A minibinder against the thiol:disulfide interchange protein DsbE

The target is the thiol:disulfide interchange protein DsbE from Gammaproteobacteria, or possibly one domain of it: MQGDKTLTQADLQGKPALVNVWATWCISCRVEHPVLNKLAEKGVVIYGINYKDDNASALKWLAEFHNPYQLDIRDEDGNLGLNLGVYGAPETFFIDAKGVIRDKFVGVIDETVWREQLAAKYQALVDEAKP

The starting design is a 94-residue helical minibinder: GKVTLEEEIKYGKERNKIADKLIEKYPEKKEDIRALLYYQQNIGLLGLEGKAYDKIVKKAKKKKKKLTKEEREEILDSLFSDERSLRARKEILQ

A model of the two together, with the target as the first chain:
Amino acid sequence: MQGDKTLTQADLQGKPALVNVWATWCISCRVEHPVLNKLAEKGVVIYGINYKDDNASALKWLAEFHNPYQLDIRDEDGNLGLNLGVYGAPETFFIDAKGVIRDKFVGVIDETVWREQLAAKYQALVDEAKP
Amino acid sequence: GKVTLEEEIKYGKERNKIADKLIEKYPEKKEDIRALLYYQQNIGLLGLEGKAYDKIVKKAKKKKKKLTKEEREEILDSLFSDERSLRARKEILQ
């Protein structure tokens, strides 16, 4: 797992991204994980925050269920999530190409939710980033 | 309010210092304080709206109703003290 690097403002600039708060103890996170994998395969940049979770369990999960994250941040004590206004999982931030938080989705991102509610929001951020 | 992820983390650290002091004073209200902080950060500061946030709003208002007058004045005024949260403070105090 590539979890040692700190995600900075510079890492977020230039391209829109999702920041997905997840944990192995989160049953709903297992439901959305295949959708996140498909999105990452299509070029959606996704960063993970592994919230209040055991690192060994997180690595096993990502090895077993595939890793959609360009970088997954360890948040074992939950302080990063708490500072971001996270109270559970899953929660997903939508970040524009300037690193600005434009939206947050609380709940499971299944194929229906993505197609009907979120894809257009993401595409708008992509379109804004074009010259 | 447009804020970067890095800025939100910075502001969150300050809010959580305030929340920690309140939790020290009202340890039995820890869950209530955390719920109100969640409302403040998501609805009050980020301005997030829609169906997904209805549960957060309902939970925060229920928690506010369980506070005594003294608790409400101290907790809500402290958590909702910055400029970005003044509108949300008005809403939840109703």

Near the binder's N-terminus, Val3 and Leu5 form backbone hydrogen bonds with target Ile101 and Gly99. Its first helix lays Leu5, Glu8 and Ile9 on a nonpolar patch made of target Leu12, Leu80, Leu84 and Ile101. Its second helix runs across target residues 82 to 87 and reaches Glu91 and Lys104, and Tyr53 in its third helix hydrogen bonds to the backbone of that lysine.

All structures here, and all verdicts on whether a mutation strengthens, weakens or maintains binding, come from computation rather than experiment. Each round mutates the best design so far, called the reference, and is compared with it.

The first round, K2M+R34D, comes out far behind in the prediction. Binder Lys2 only grazed target Val100, while Arg34 lay against target Leu82 and Tyr87. The variant has no reliable pose. A short, acidic aspartate may be unable to replace the long arginine, but the two mutations cannot be separated.

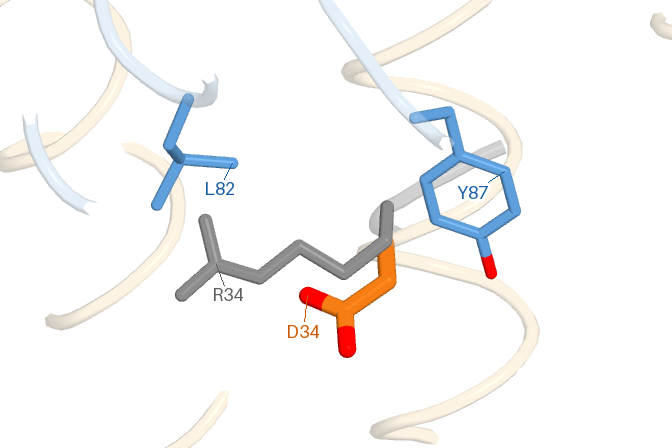
R34D near target Leu82 and Tyr87, with the variant overlaid on the earlier pose; in the close-ups the old side chain is gray, the new one orange and target residues blue. Here and below, any dashes link polar atoms that lie close in one sampled model; the text follows the consensus of the predictions, so the two can differ.

I9K is predicted to bind much more weakly. Binder Ile9 rested on target Leu80 and Leu84, and with lysine there the binder cannot be placed with confidence. The likely cause is the cost of putting a charge, which needs water or a polar partner, against leucines.

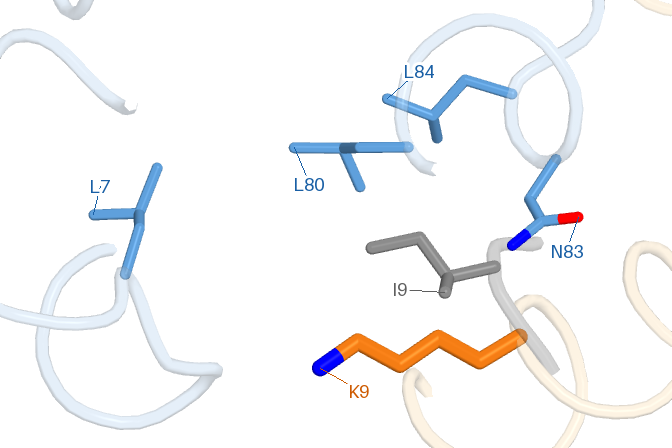
I9K overlaid on the earlier pose, with target Leu7, Leu80, Asn83 and Leu84.

E8Y brings a predicted gain and becomes the reference. Binder Glu8 lay on target Leu84 and Ile101. Tyrosine keeps these contacts, reaches target Phe93 and hydrogen bonds to the Leu84 backbone. An aromatic ring probably suits this nonpolar surface better than a carboxylate, enough to outweigh the contacts that binder Leu5 and Glu6 lose with target Leu84 and Gln9.

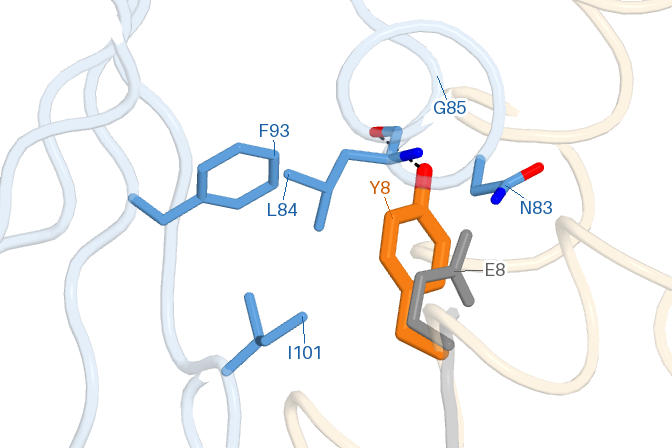
E8Y among target Asn83, Leu84, Gly85, Phe93 and Ile101.

K63R ranks far lower. Neither lysine nor arginine at this position in the binder's third helix has a lasting target contact. Elsewhere, binder Glu6, Gln41 and Asn42 lose hydrogen bonds to the target backbone, while Leu46 gains contact with target Lys104. The contacts do not explain how so mild a substitution would cause this.

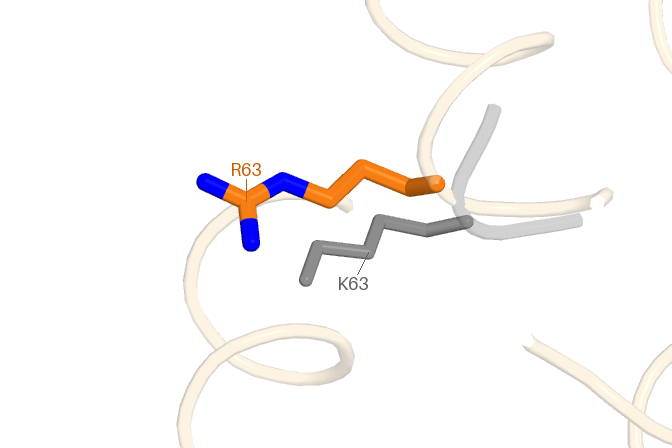
K63R, with no target residue near enough to be drawn.

With K13N+K59I, the predicted loss is large. In the reference, binder Lys13 leans on target Asn83 and binder Lys59 hydrogen bonds to target Tyr87. The variant yields no dependable pose. Asparagine has less reach than lysine and isoleucine has no side-chain donor, so either could be responsible.

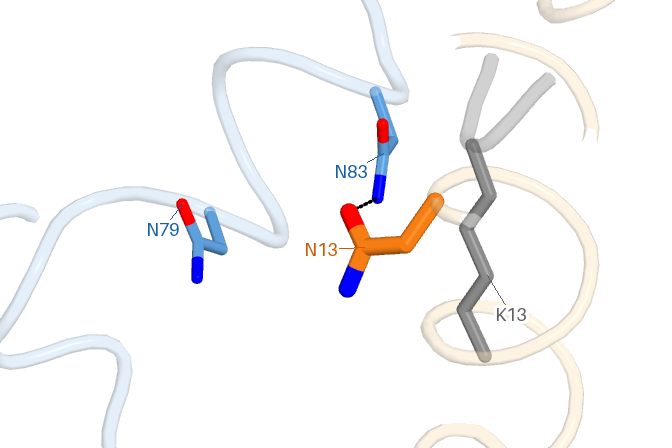
K13N beside target Asn79 and Asn83.

Q41R+E83P comes out ahead in the prediction and is carried forward. Binder Gln41 hydrogen bonded to the backbone of target Leu82 and Asn83. Arginine keeps the Asn83 bond and the packing on target Gly85. Binder position 83, in a loop, makes no persistent target contact as glutamate or proline. Binder Leu5 regains target Leu84, while Tyr8 and Glu6 lose their bonds to the target backbone and Thr4 leaves target Gln9. Proline might stiffen the loop, but the contacts offer no clear reason for the gain, and neither mutation can be credited alone.

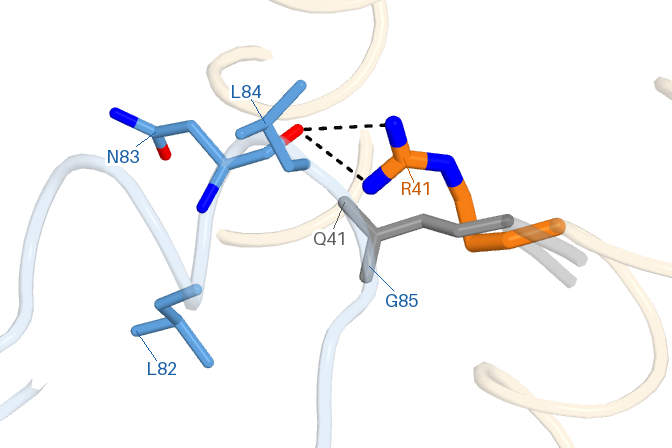
Q41R next to target Leu82, Asn83, Leu84 and Gly85.

L5D+Y53F is expected to hurt badly. Binder Leu5 nestled among target Leu7, Leu84, Ile95 and Ile101, while Tyr53 bonded to the target Lys104 backbone and touched Val106. No trustworthy pose remains. Aspartate brings charge into a nonpolar pocket and phenylalanine lacks the hydroxyl, so both are plausible causes.

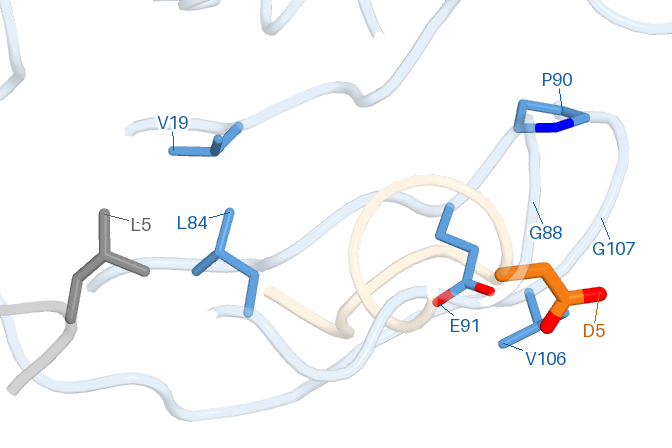
L5D overlaid on the earlier pose, with target Val19, Leu84, Gly88, Pro90, Glu91, Val106 and Gly107.

A35Y is predicted to bind more tightly, making it the new reference. Binder Ala35, in the second helix, had no regular contact with the target, whereas tyrosine reaches target Tyr87. Binder Glu6 also recovers its bond to the target Gln9 backbone. The meeting of aromatic rings probably buries surface that alanine left open.

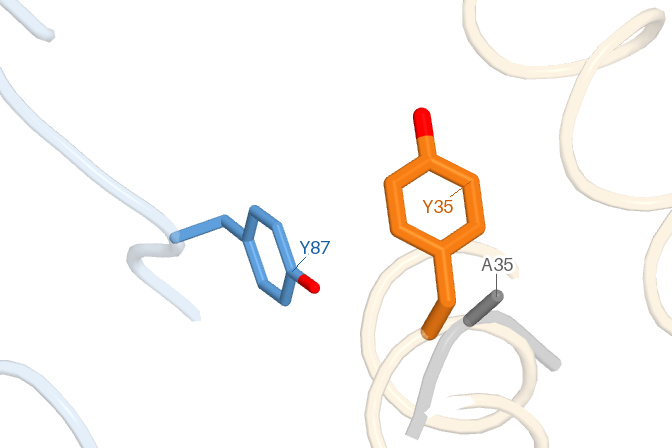
A35Y beside target Tyr87.

Y35R, at the same position, ranks much lower. Arginine still touches target Tyr87, but binder Asn42 and Tyr53 lose their bonds to the backbone of target Gly85 and Lys104, and Leu46 replaces Leu48 against that lysine. Reaching Tyr87 is apparently not enough, and a flexible, charged side chain may seat the helix less well than a ring.

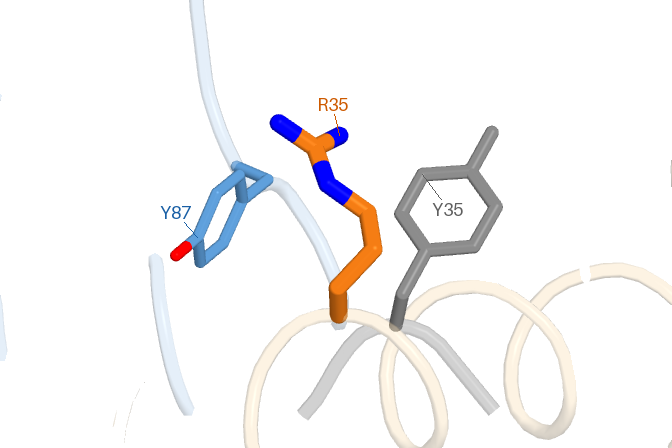
Y35R beside target Tyr87.

L5Q gives a large predicted loss. Binder Leu5 sat among target Leu7, Leu12, Leu84, Ile95 and Ile101, and the glutamine variant has no well-defined pose. With this mutation made alone, the pocket appears to reject even an uncharged polar group, which also fits the earlier result with aspartate.

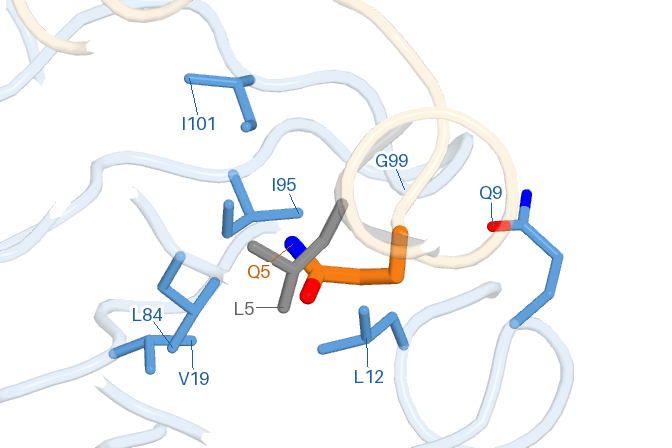
L5Q overlaid on the earlier pose, with target Gln9, Leu12, Val19, Leu84, Ile95, Gly99 and Ile101.

N16H+R41T falls far behind in the prediction. Histidine preserves the packing and backbone bond that binder Asn16 had with target Leu82, but not its bond to target Asn83. Threonine stays on target Gly85 but drops the arginine's bond to the Asn83 backbone. Binder Leu5 also loses target Leu84 and Ile95, although Tyr8 regains its backbone bond. Letting go of Asn83 at both positions may account for the result.

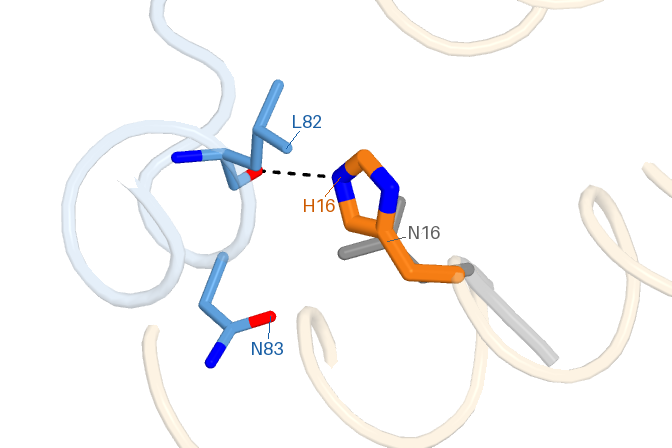
N16H with target Leu82 and Asn83.

G12L is expected to hurt a great deal. Binder Gly12, in the first helix, only brushed target Asn83, and leucine leaves the complex without a credible pose. Glycine probably lets the helix approach the target closely, with no room for a bulky side chain.

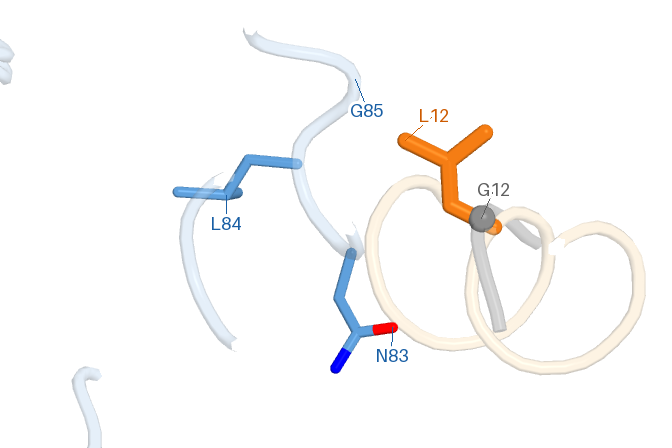
G12L facing target Asn83, Leu84 and Gly85.

The pair T4Y+E31Y ranks far below the reference. Binder Thr4 touched target Gly99, and binder Glu31 hydrogen bonded to target Tyr87. The variant's placement is uncertain. One ring might disturb the backbone pairing near the N-terminus and the other might forfeit the bond to Tyr87, but their effects are not separable.

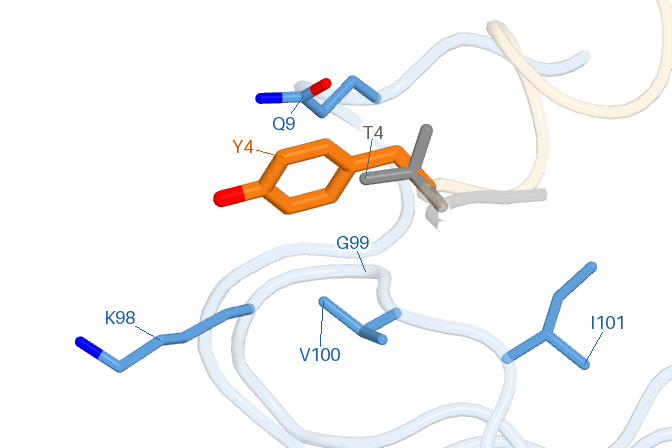
T4Y near target Gln9, Lys98, Gly99, Val100 and Ile101.

For R34P+L48N, binding is predicted to be much weaker. Binder Arg34 by now only skims target Leu82, while Leu48 rests on target Lys104. No convincing pose emerges. Proline could distort the second helix, and asparagine is a poor partner for the lysine's hydrocarbon stem, so the cause is unresolved.

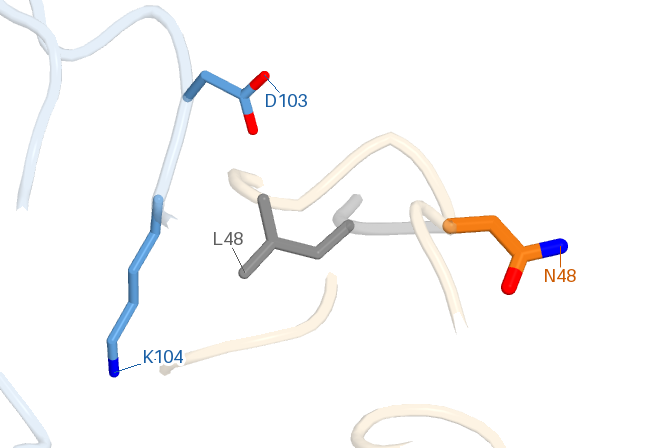
L48N beside target Asp103 and Lys104.

L46I is a predicted loss. Both leucine and isoleucine at binder position 46 touch target Ile101, so the contacts do not explain it. Isoleucine branches closer to the backbone and may fit the helix or the surface less comfortably.

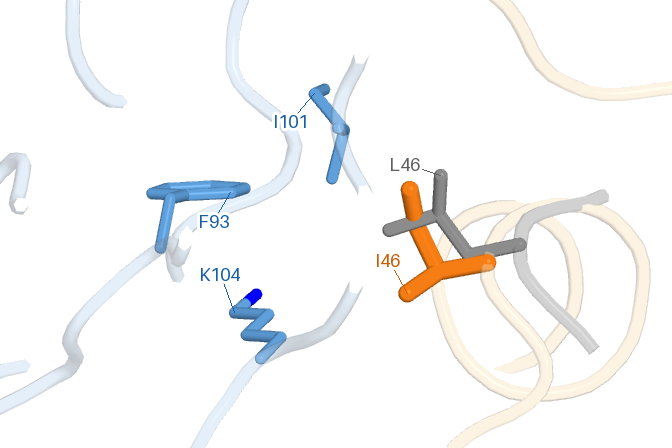
L46I among target Phe93, Ile101 and Lys104.

R15D+R41D comes out far behind in the prediction. Binder position 15 has no sustained target contact before or after. Asp41 remains on target Gly85 but cannot donate a hydrogen bond to the Asn83 backbone. New contacts from binder Tyr8 to the target Leu84 backbone and from Arg34 to target Leu82 do not compensate. The missing donor may matter, as may the reversal of charge at either position.

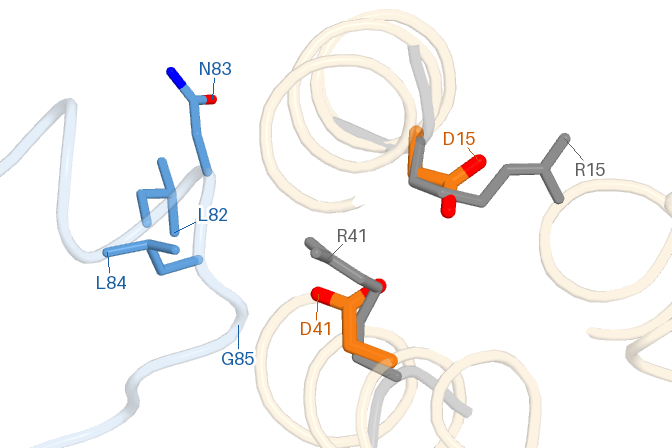
R41D and R15D, with target Leu82, Asn83, Leu84 and Gly85.

R41Y ranks much lower. Tyrosine covers target Gly85 but makes no bond to the Asn83 backbone. Binder Asn42 loses its bond to target Gly85 and Leu5 loses target Ile95, while Tyr8 and Arg34 gain the same contacts as in the previous round. Glutamine and arginine reach the Asn83 backbone, whereas threonine, aspartate and tyrosine do not, suggesting that this position needs a long, flexible donor.

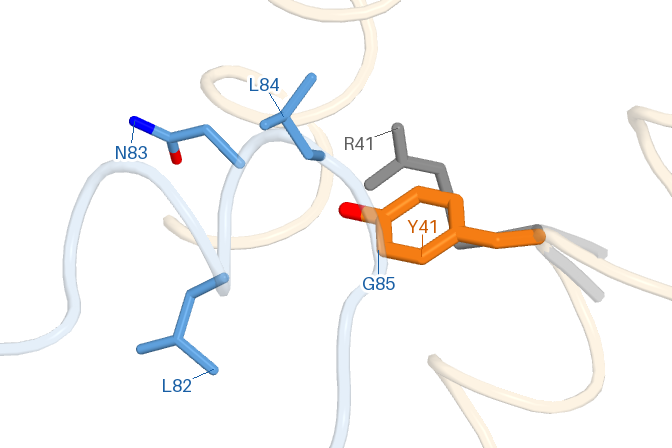
R41Y next to target Leu82, Asn83, Leu84 and Gly85.

The best design overall carries E8Y+A35Y+Q41R+E83P. It ranks far above the start, and its interface is predicted with confidence.

Its sequence is: GKVTLEEYIKYGKERNKIADKLIEKYPEKKEDIRYLLYYQRNIGLLGLEGKAYDKIVKKAKKKKKKLTKEEREEILDSLFSDPRSLRARKEILQ

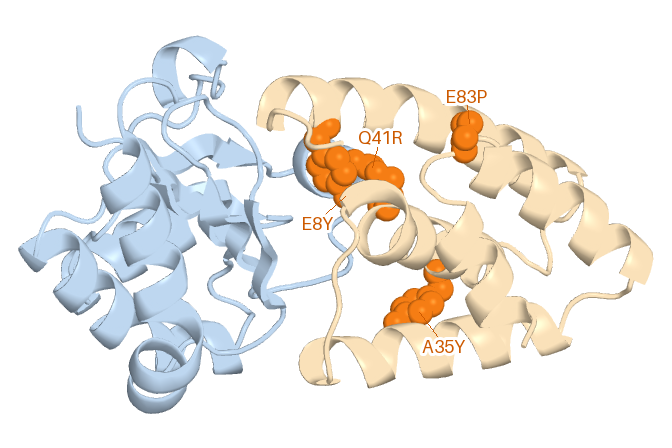
The final complex, with the target pale blue, the binder pale orange and side chains that differ from the start as orange spheres.

On the target's nonpolar patch, the predictions favor leucine at binder position 5, isoleucine at 9, tyrosine at 8 and leucine over isoleucine at 46. Along target residues 82 to 87, they favor glycine at binder position 12, tyrosine at 35 against Tyr87, and a long hydrogen-bond donor such as arginine at 41. The best design also keeps the backbone pairing of binder Val3 and Leu5 and the hydrogen bonds of Asn16, Glu31, Tyr38, Asn42 and Tyr53, although no round tests these bonds in isolation. The predictions argue against polar or charged side chains at binder positions 5 and 9, bulk at 12, arginine at 35 or 63, and any side chain at 41 that gives up the bond to the backbone of target Asn83.